The target is class I hydrophobin 7 from Pleurotus ostreatus: SPLQVRTSDKCNTGTVHCCNSMKKSDSADISKIASLLQLDVKGVVGDVGLQCSPLVSLVGGGSKCSGQTVCCDQTKFNGLVNIGCSPINVGL

The starting binder is a nanobody: QLQLVESGGGLVQAGGSLRLSCTASGSLNVMGWFRQGPGKEREFVAVISRSGHSTYYVDSVKGRFTISRDNAKNTLYLQMNSLKSEDTAVYYCAAIPPPTRGYLYWGKGTRVTVSS

Computed backbone of the complex, before any changes:
Amino acid sequence: SPLQVRTSDKCNTGTVHCCNSMKKSDSADISKIASLLQLDVKGVVGDVGLQCSPLVSLVGGGSKCSGQTVCCDQTKFNGLVNIGCSPINVGL
Amino acid sequence: QLQLVESGGGLVQAGGSLRLSCTASGSLNVMGWFRQGPGKEREFVAVISRSGHSTYYVDSVKGRFTISRDNAKNTLYLQMNSLKSEDTAVYYCAAIPPPTRGYLYWGKGTRVTVSS
């Protein structure tokens, strides 16, 4: 694109996502969904993001995220489970 | 080829209930429900294991929605109680492959409209 807002510059690794919820990787919720989906989250650094979408800023407008804005390393099942997520401080 | 057909959607008053069904063309492993509201991205609602014994729900529907399945009929259900206007969406049945595939199989959806 001719002009791109630098939301991707806020992540050292991975890309910026908007997640409906964030859970710790060792929480009961994540243990349950990971077992159900046969995902290995053992030893994951960071949180697990649930129902995340890539956050792409549009020219002329700010990105709106009704959930939490995070950097995530891996995306599974079209954003259903996102692994290695870290919050980004955004003043929105 | 895999086919998923949803039914049971409709117009319902807030506080009401609906039961969605999804018939699969064959035996499936993990299944789930997703929804897409007006102007929103498609979002997760609930998943259920092959046996039907393990379930997981998005926080916004816990206590109000119940996912279940009847493997003899290859049918997935979603019982939706205490419906709210924010539950208005097209609801999609999904087959969830092993994680090595990385994508979901979808039905056509069934529309649920919750009026106040």

The target site combines a helical stretch (D29, K32, I33, S35, L36, L37), the adjoining Q38, and strand and loop residues including Q51, K76, F77, N78 and L80. Numbering is sequential along each chain, with no antibody scheme.

All structures and binding effects here, however plausible, are computed rather than measured. Each trial changes binder residues in the incumbent, the best design so far.

## Trial 1

What do I96N, P98T, T100R and L104T do together?

Prediction: The design is predicted to bind better and becomes the incumbent. Binder position 96 keeps target F77 but releases L37, 104 loosens its hold on F77, 98 loses a faint contact, and 100 remains unengaged. The pose shifts, bringing binder V30 and F34 against target F77. This repacking may explain the gain, but no single change can be credited.

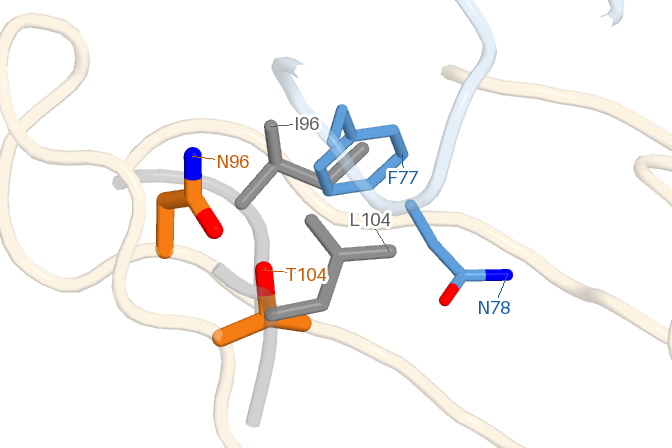
I96N and L104T near target F77 and N78, with the old binder overlaid on the new pose (old side chains gray, new orange, target blue). Each close-up shows one of several predicted models, with close polar atoms joined by dashes; the discussion ignores those that don't recur across predictions.

## Trial 2

How does the binder fare with G32H, S49L, S54I and R100W?

Prediction: It is predicted to bind far worse. Binder G32 previously grazed target F77, and S49 and S54 lay by target L36; now no reliable pose emerges. All four side chains grow, so crowding is a possible cause.

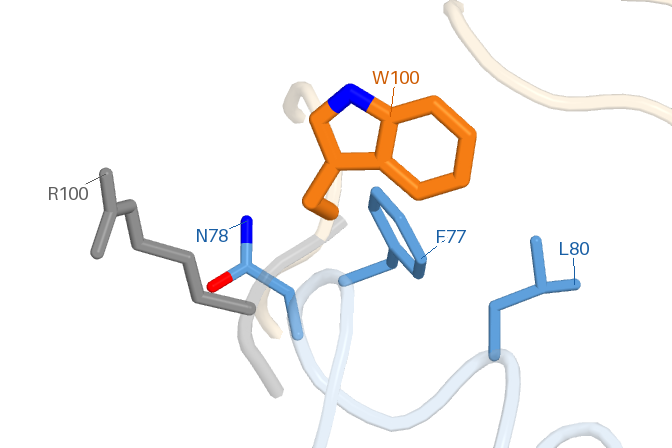
R100W with target F77, N78 and L80, the old binder overlaid on the new pose.

## Trial 3

What follows from S49L, T55Y and T104V?

Prediction: This variant is predicted to bind far worse. The original residues only brush target K32, L36, F77 and N78, yet their replacements leave no convincing placement. S49L recurs from trial 2, making it a suspect, though an unproven one.

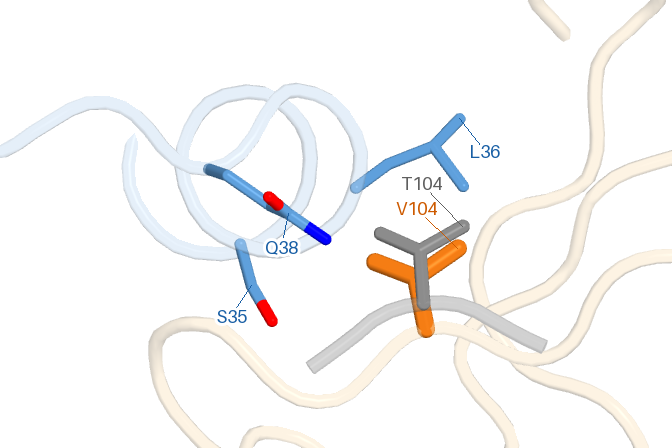
T104V with target S35, L36 and Q38, the old binder overlaid on the new pose.

## Trial 4

What does N29F do alone?

Prediction: With F29 the nanobody is predicted to bind better, and it becomes the incumbent. Asparagine only skimmed target Q38, whereas phenylalanine rests against both L37 and Q38. The ring probably covers nonpolar surface at the helix end that a small amide cannot.

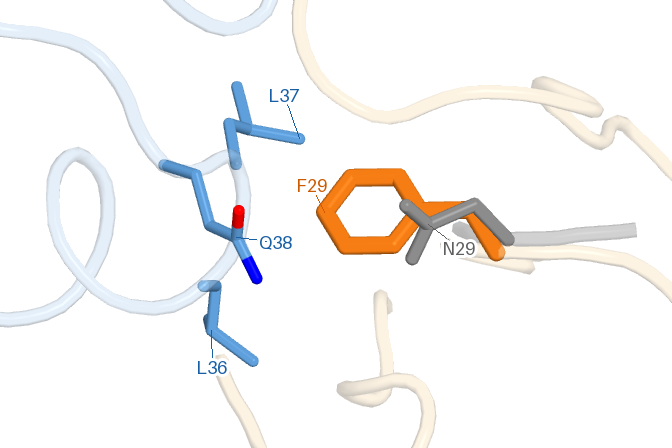
N29F beside target L36, L37 and Q38.

## Trial 5

How does S54L compare with the incumbent?

Prediction: It is predicted to bind about equally well, so the incumbent stays. Leucine keeps target L36 and adds S35, but binder T55 loses its backbone hydrogen bond to target K32. Gains and losses may cancel.

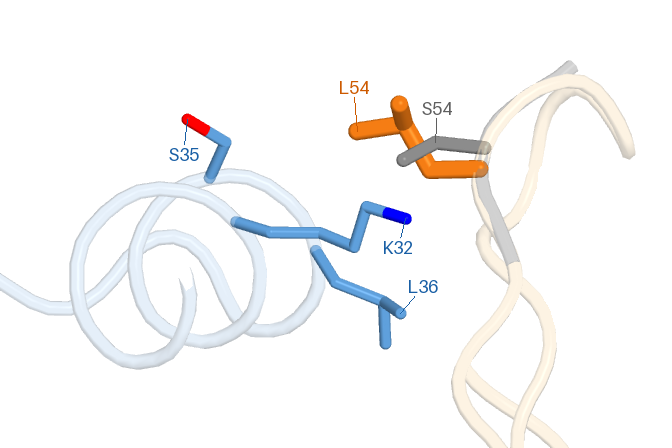
S54L beside target K32, S35 and L36.

## Trial 6

What happens with T55E and T104W?

Prediction: The result is predicted to bind worse. Binder E55 preserves the backbone bond to target K32, and W104 adds hydrogen bonds with target F77 and N78. However, the pose moves, and binder F34 and V47 leave target F77. New local bonds apparently fail to repay the packing lost elsewhere.

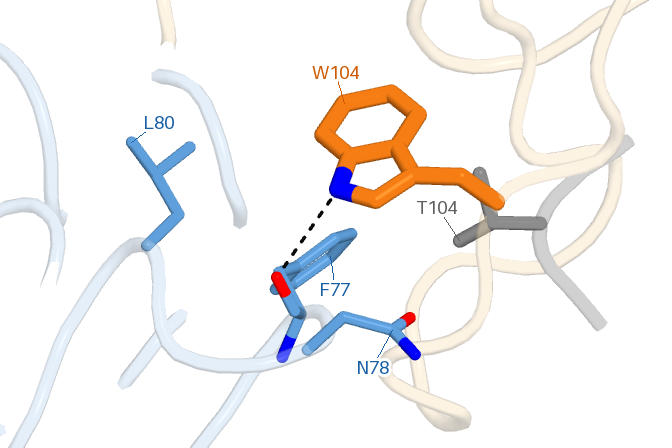
T104W with target F77, N78 and L80, the old binder overlaid on the new pose.

## Trial 7

What is the effect of Y56K with N96V?

Prediction: The nanobody is predicted to bind far worse, with no dependable pose. Binder Y56 had hydrogen-bonded to target D29 and lain against K32, I33 and L80, while binder N96 met target F77. Lysine is probably a poor substitute for that ring, although either change could be responsible.

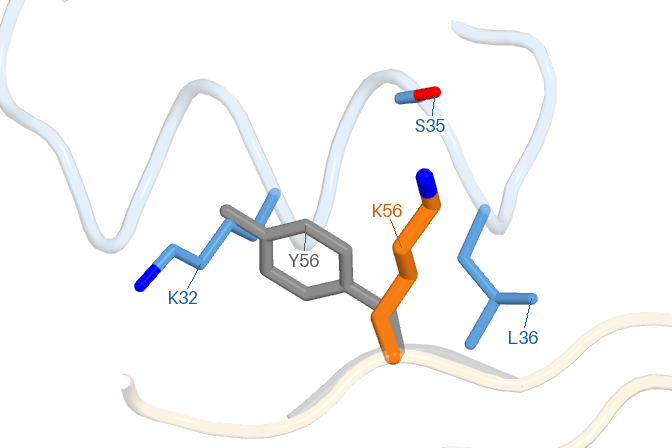
Y56K with target K32, S35 and L36, the old binder overlaid on the new pose.

## Trial 8

Where do S54L, N96R and Y103E lead?

Prediction: They give a design predicted to bind worse. Binder L54 again adds target S35, R96 retains target F77, and position 103 stays out of contact. Since S54L alone is neutral, the long, charged arginine is a plausible but unconfirmed cause.

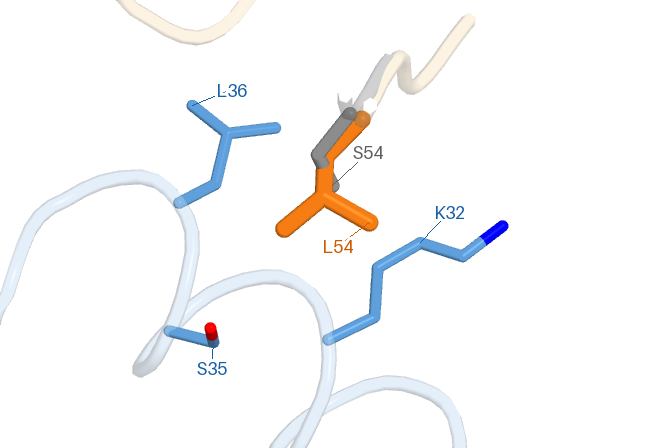
S54L near target K32, S35 and L36.

## Trial 9

How do M31F, Y56F and P99D affect binding?

Prediction: This combination is predicted to bind far worse. Lacking the hydroxyl, binder F56 keeps target I33 and L80 but loses K32 and the hydrogen bond to D29. Binder D99 gives up target Q38, while position 31 still only grazes target F77. Either loss could matter.

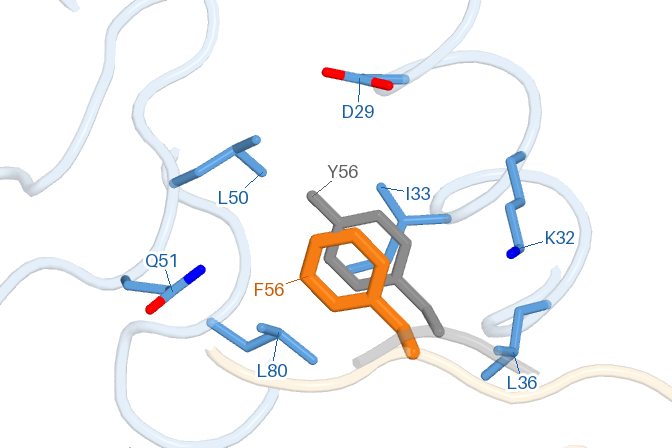
Y56F among target D29, K32, I33, L36, L50, Q51 and L80.

## Trial 10

What comes of Y56W and T104D?

Prediction: The pair yields a variant predicted to bind worse. Tryptophan stays against the target helix but loses L80 and the D29 hydrogen bond, suggesting that a larger ring cannot reproduce tyrosine's fit. Binder D104 still meets target F77, where its charge may also carry a cost.

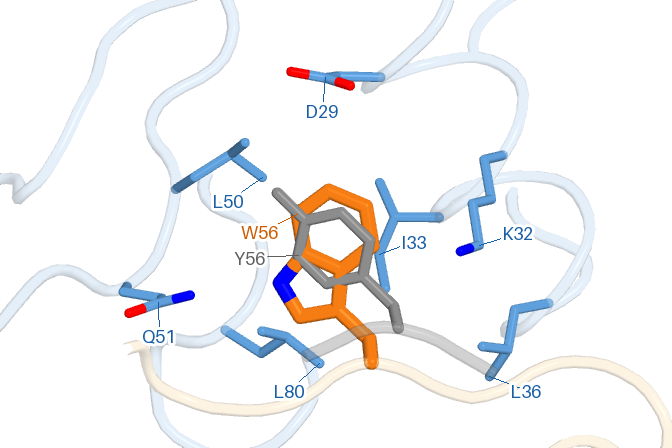
Y56W among target D29, K32, I33, L36, L50, Q51 and L80.

## Trial 11

What about S54D, N96L and T104S?

Prediction: The design is predicted to bind far worse. In the incumbent, S54 meets target L36, and N96 and T104 both meet target F77. The variant has no trustworthy pose, so its contacts cannot identify the cause.

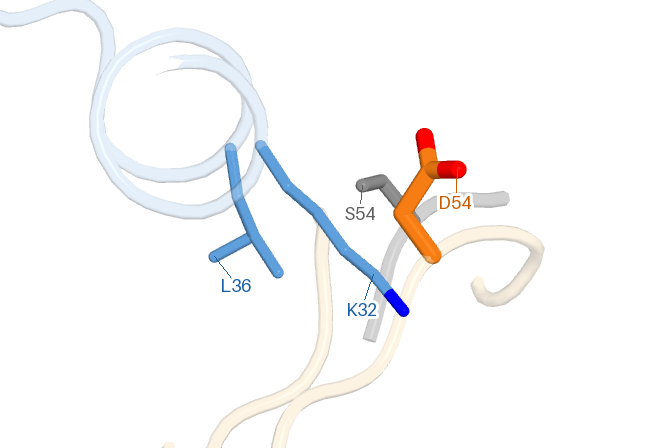
S54D beside target K32 and L36.

## Trial 12

What does N96L do by itself?

Prediction: With this one change, the binder is predicted to bind far worse. Leucine still contacts target F77, but binder F29 loses target L37 and Q38, and binder V30 also leaves L37. Leucine might seem a natural partner for an aromatic ring, yet here it appears to disturb neighboring packing.

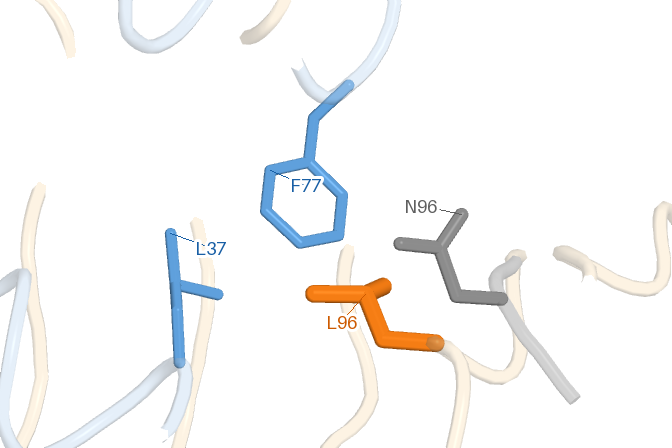
N96L beside target L37 and F77.

## Trial 13

How do H53D, S54L and P97L fare together?

Prediction: The variant is predicted to bind slightly better and takes over as incumbent. Binder L54 adds target S35 to its L36 contact, now without costing the binder's T55 bond. Positions 53 and 97 make no lasting contact before or after, but since S54L alone is neutral, they may help indirectly.

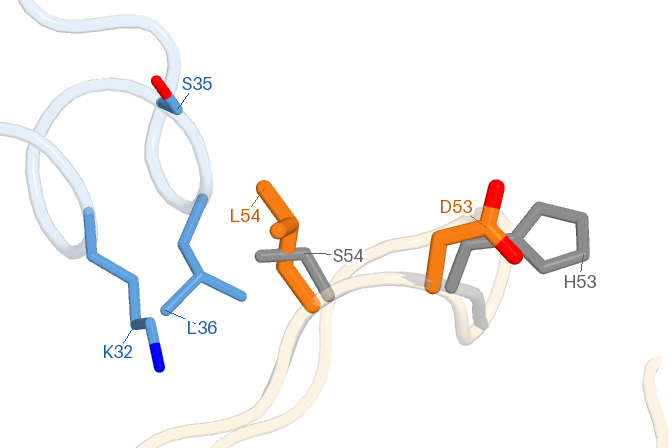
S54L and H53D with target K32, S35 and L36.

## Trial 14

What results from F29W and P99Y?

Prediction: Predicted binding is essentially unchanged, and the incumbent remains. Binder W29 covers target L37 and Q38 as phenylalanine does, suggesting either ring can serve. Position 99 loses target Q38, while binder R101 gains a hydrogen bond to it.

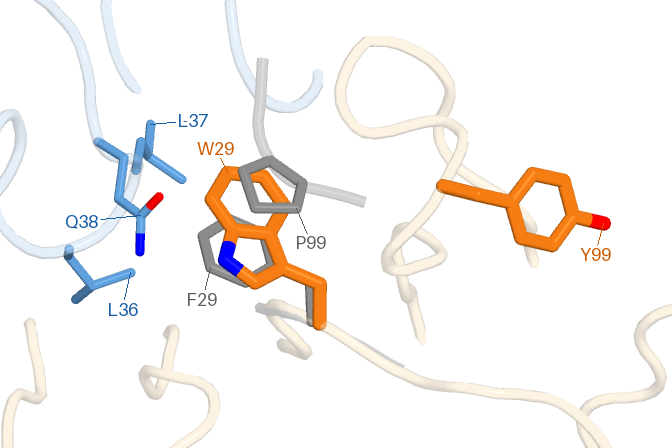
F29W and P99Y with target L36, L37 and Q38.

## Trial 15

What do G102S and Y103E bring?

Prediction: The design is predicted to bind better, and both changes join the incumbent. Binder S102 brushes target K76, which glycine did not, and position 103 still has no stable partner. Glutamate might attract that lysine from a distance, but the contacts do not really explain the gain.

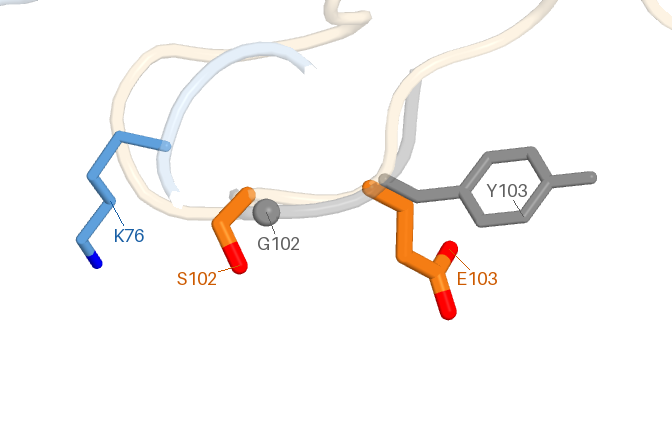
G102S and Y103E with target K76.

## Trial 16

How does the binder respond to F29H, T55Q and A95I?

Prediction: It is predicted to bind far worse. Binder H29 loses target L37 and only skims Q38, I95 loses alanine's faint contact with target F77, and Q55 keeps the backbone bond. The pose shifts, taking binder V30 and F34 off target F77. Losing the nonpolar ring at 29 probably contributes, consistent with trial 4.

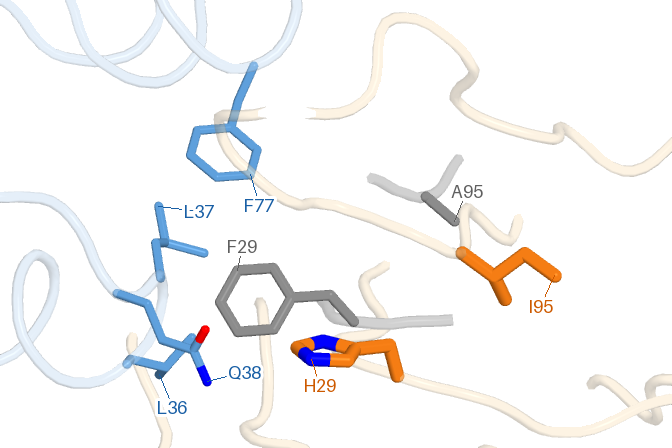
F29H and A95I with target L36, L37, Q38 and F77, the old binder overlaid on the new pose.

## Trial 17

What is the effect of N96D?

Prediction: The variant is predicted to bind about the same and is not adopted. Aspartate contacts target F77 as asparagine does. Their similar shapes suggest that a compact polar side chain suits this position.

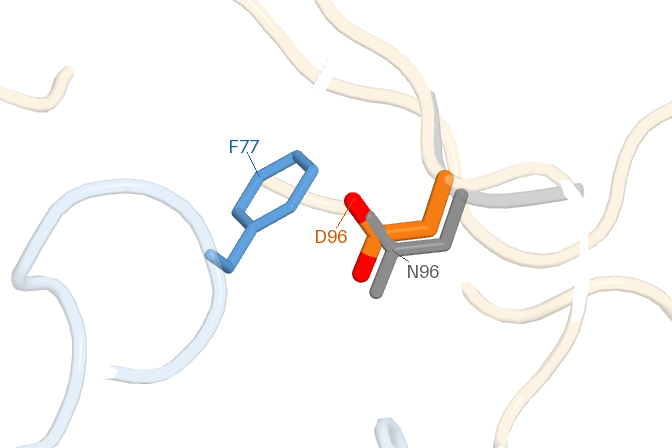
N96D beside target F77.

## What the target wants

The best design comes from trial 15 and is predicted to bind far better than the start, with a confidently modelled interface. It carries N29F, H53D, S54L, I96N, P97L, P98T, T100R, G102S, Y103E and L104T.

Its sequence is: QLQLVESGGGLVQAGGSLRLSCTASGSLFVMGWFRQGPGKEREFVAVISRSGDLTYYVDSVKGRFTISRDNAKNTLYLQMNSLKSEDTAVYYCAANLTPRRSETYWGKGTRVTVSS

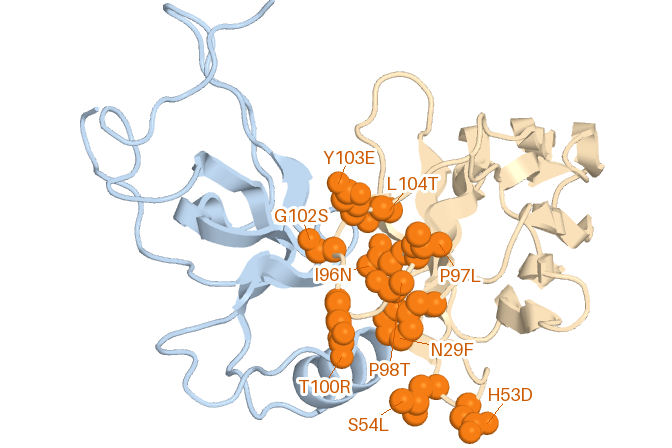
The final complex, with the target pale blue, the binder pale orange and side chains that differ from the start as orange spheres.

The predictions favor a binder that covers both the target helix and the F77 and L80 patch. Along the helix, they favor phenylalanine, or perhaps tryptophan, at binder position 29, and tyrosine at 56, which combines ring packing with a hydrogen bond to target D29. Binder T55 supplies a backbone bond to target K32, and position 54 accepts serine or leucine.

Binder V30, F34, V47, A94, N96 and T104 surround target F77, while binder F44 covers target Q51 and L80. Here the predictions favor asparagine or aspartate at 96 and retaining threonine at 104.

The clearest thing to avoid is leucine at 96. Replacing Y56, T55 or T104, or enlarging G32, S49 or A95, also accompanies worse predicted binding, though always alongside other changes. Overall, the predictions favor added contacts that leave the packing around target L37 and F77 intact.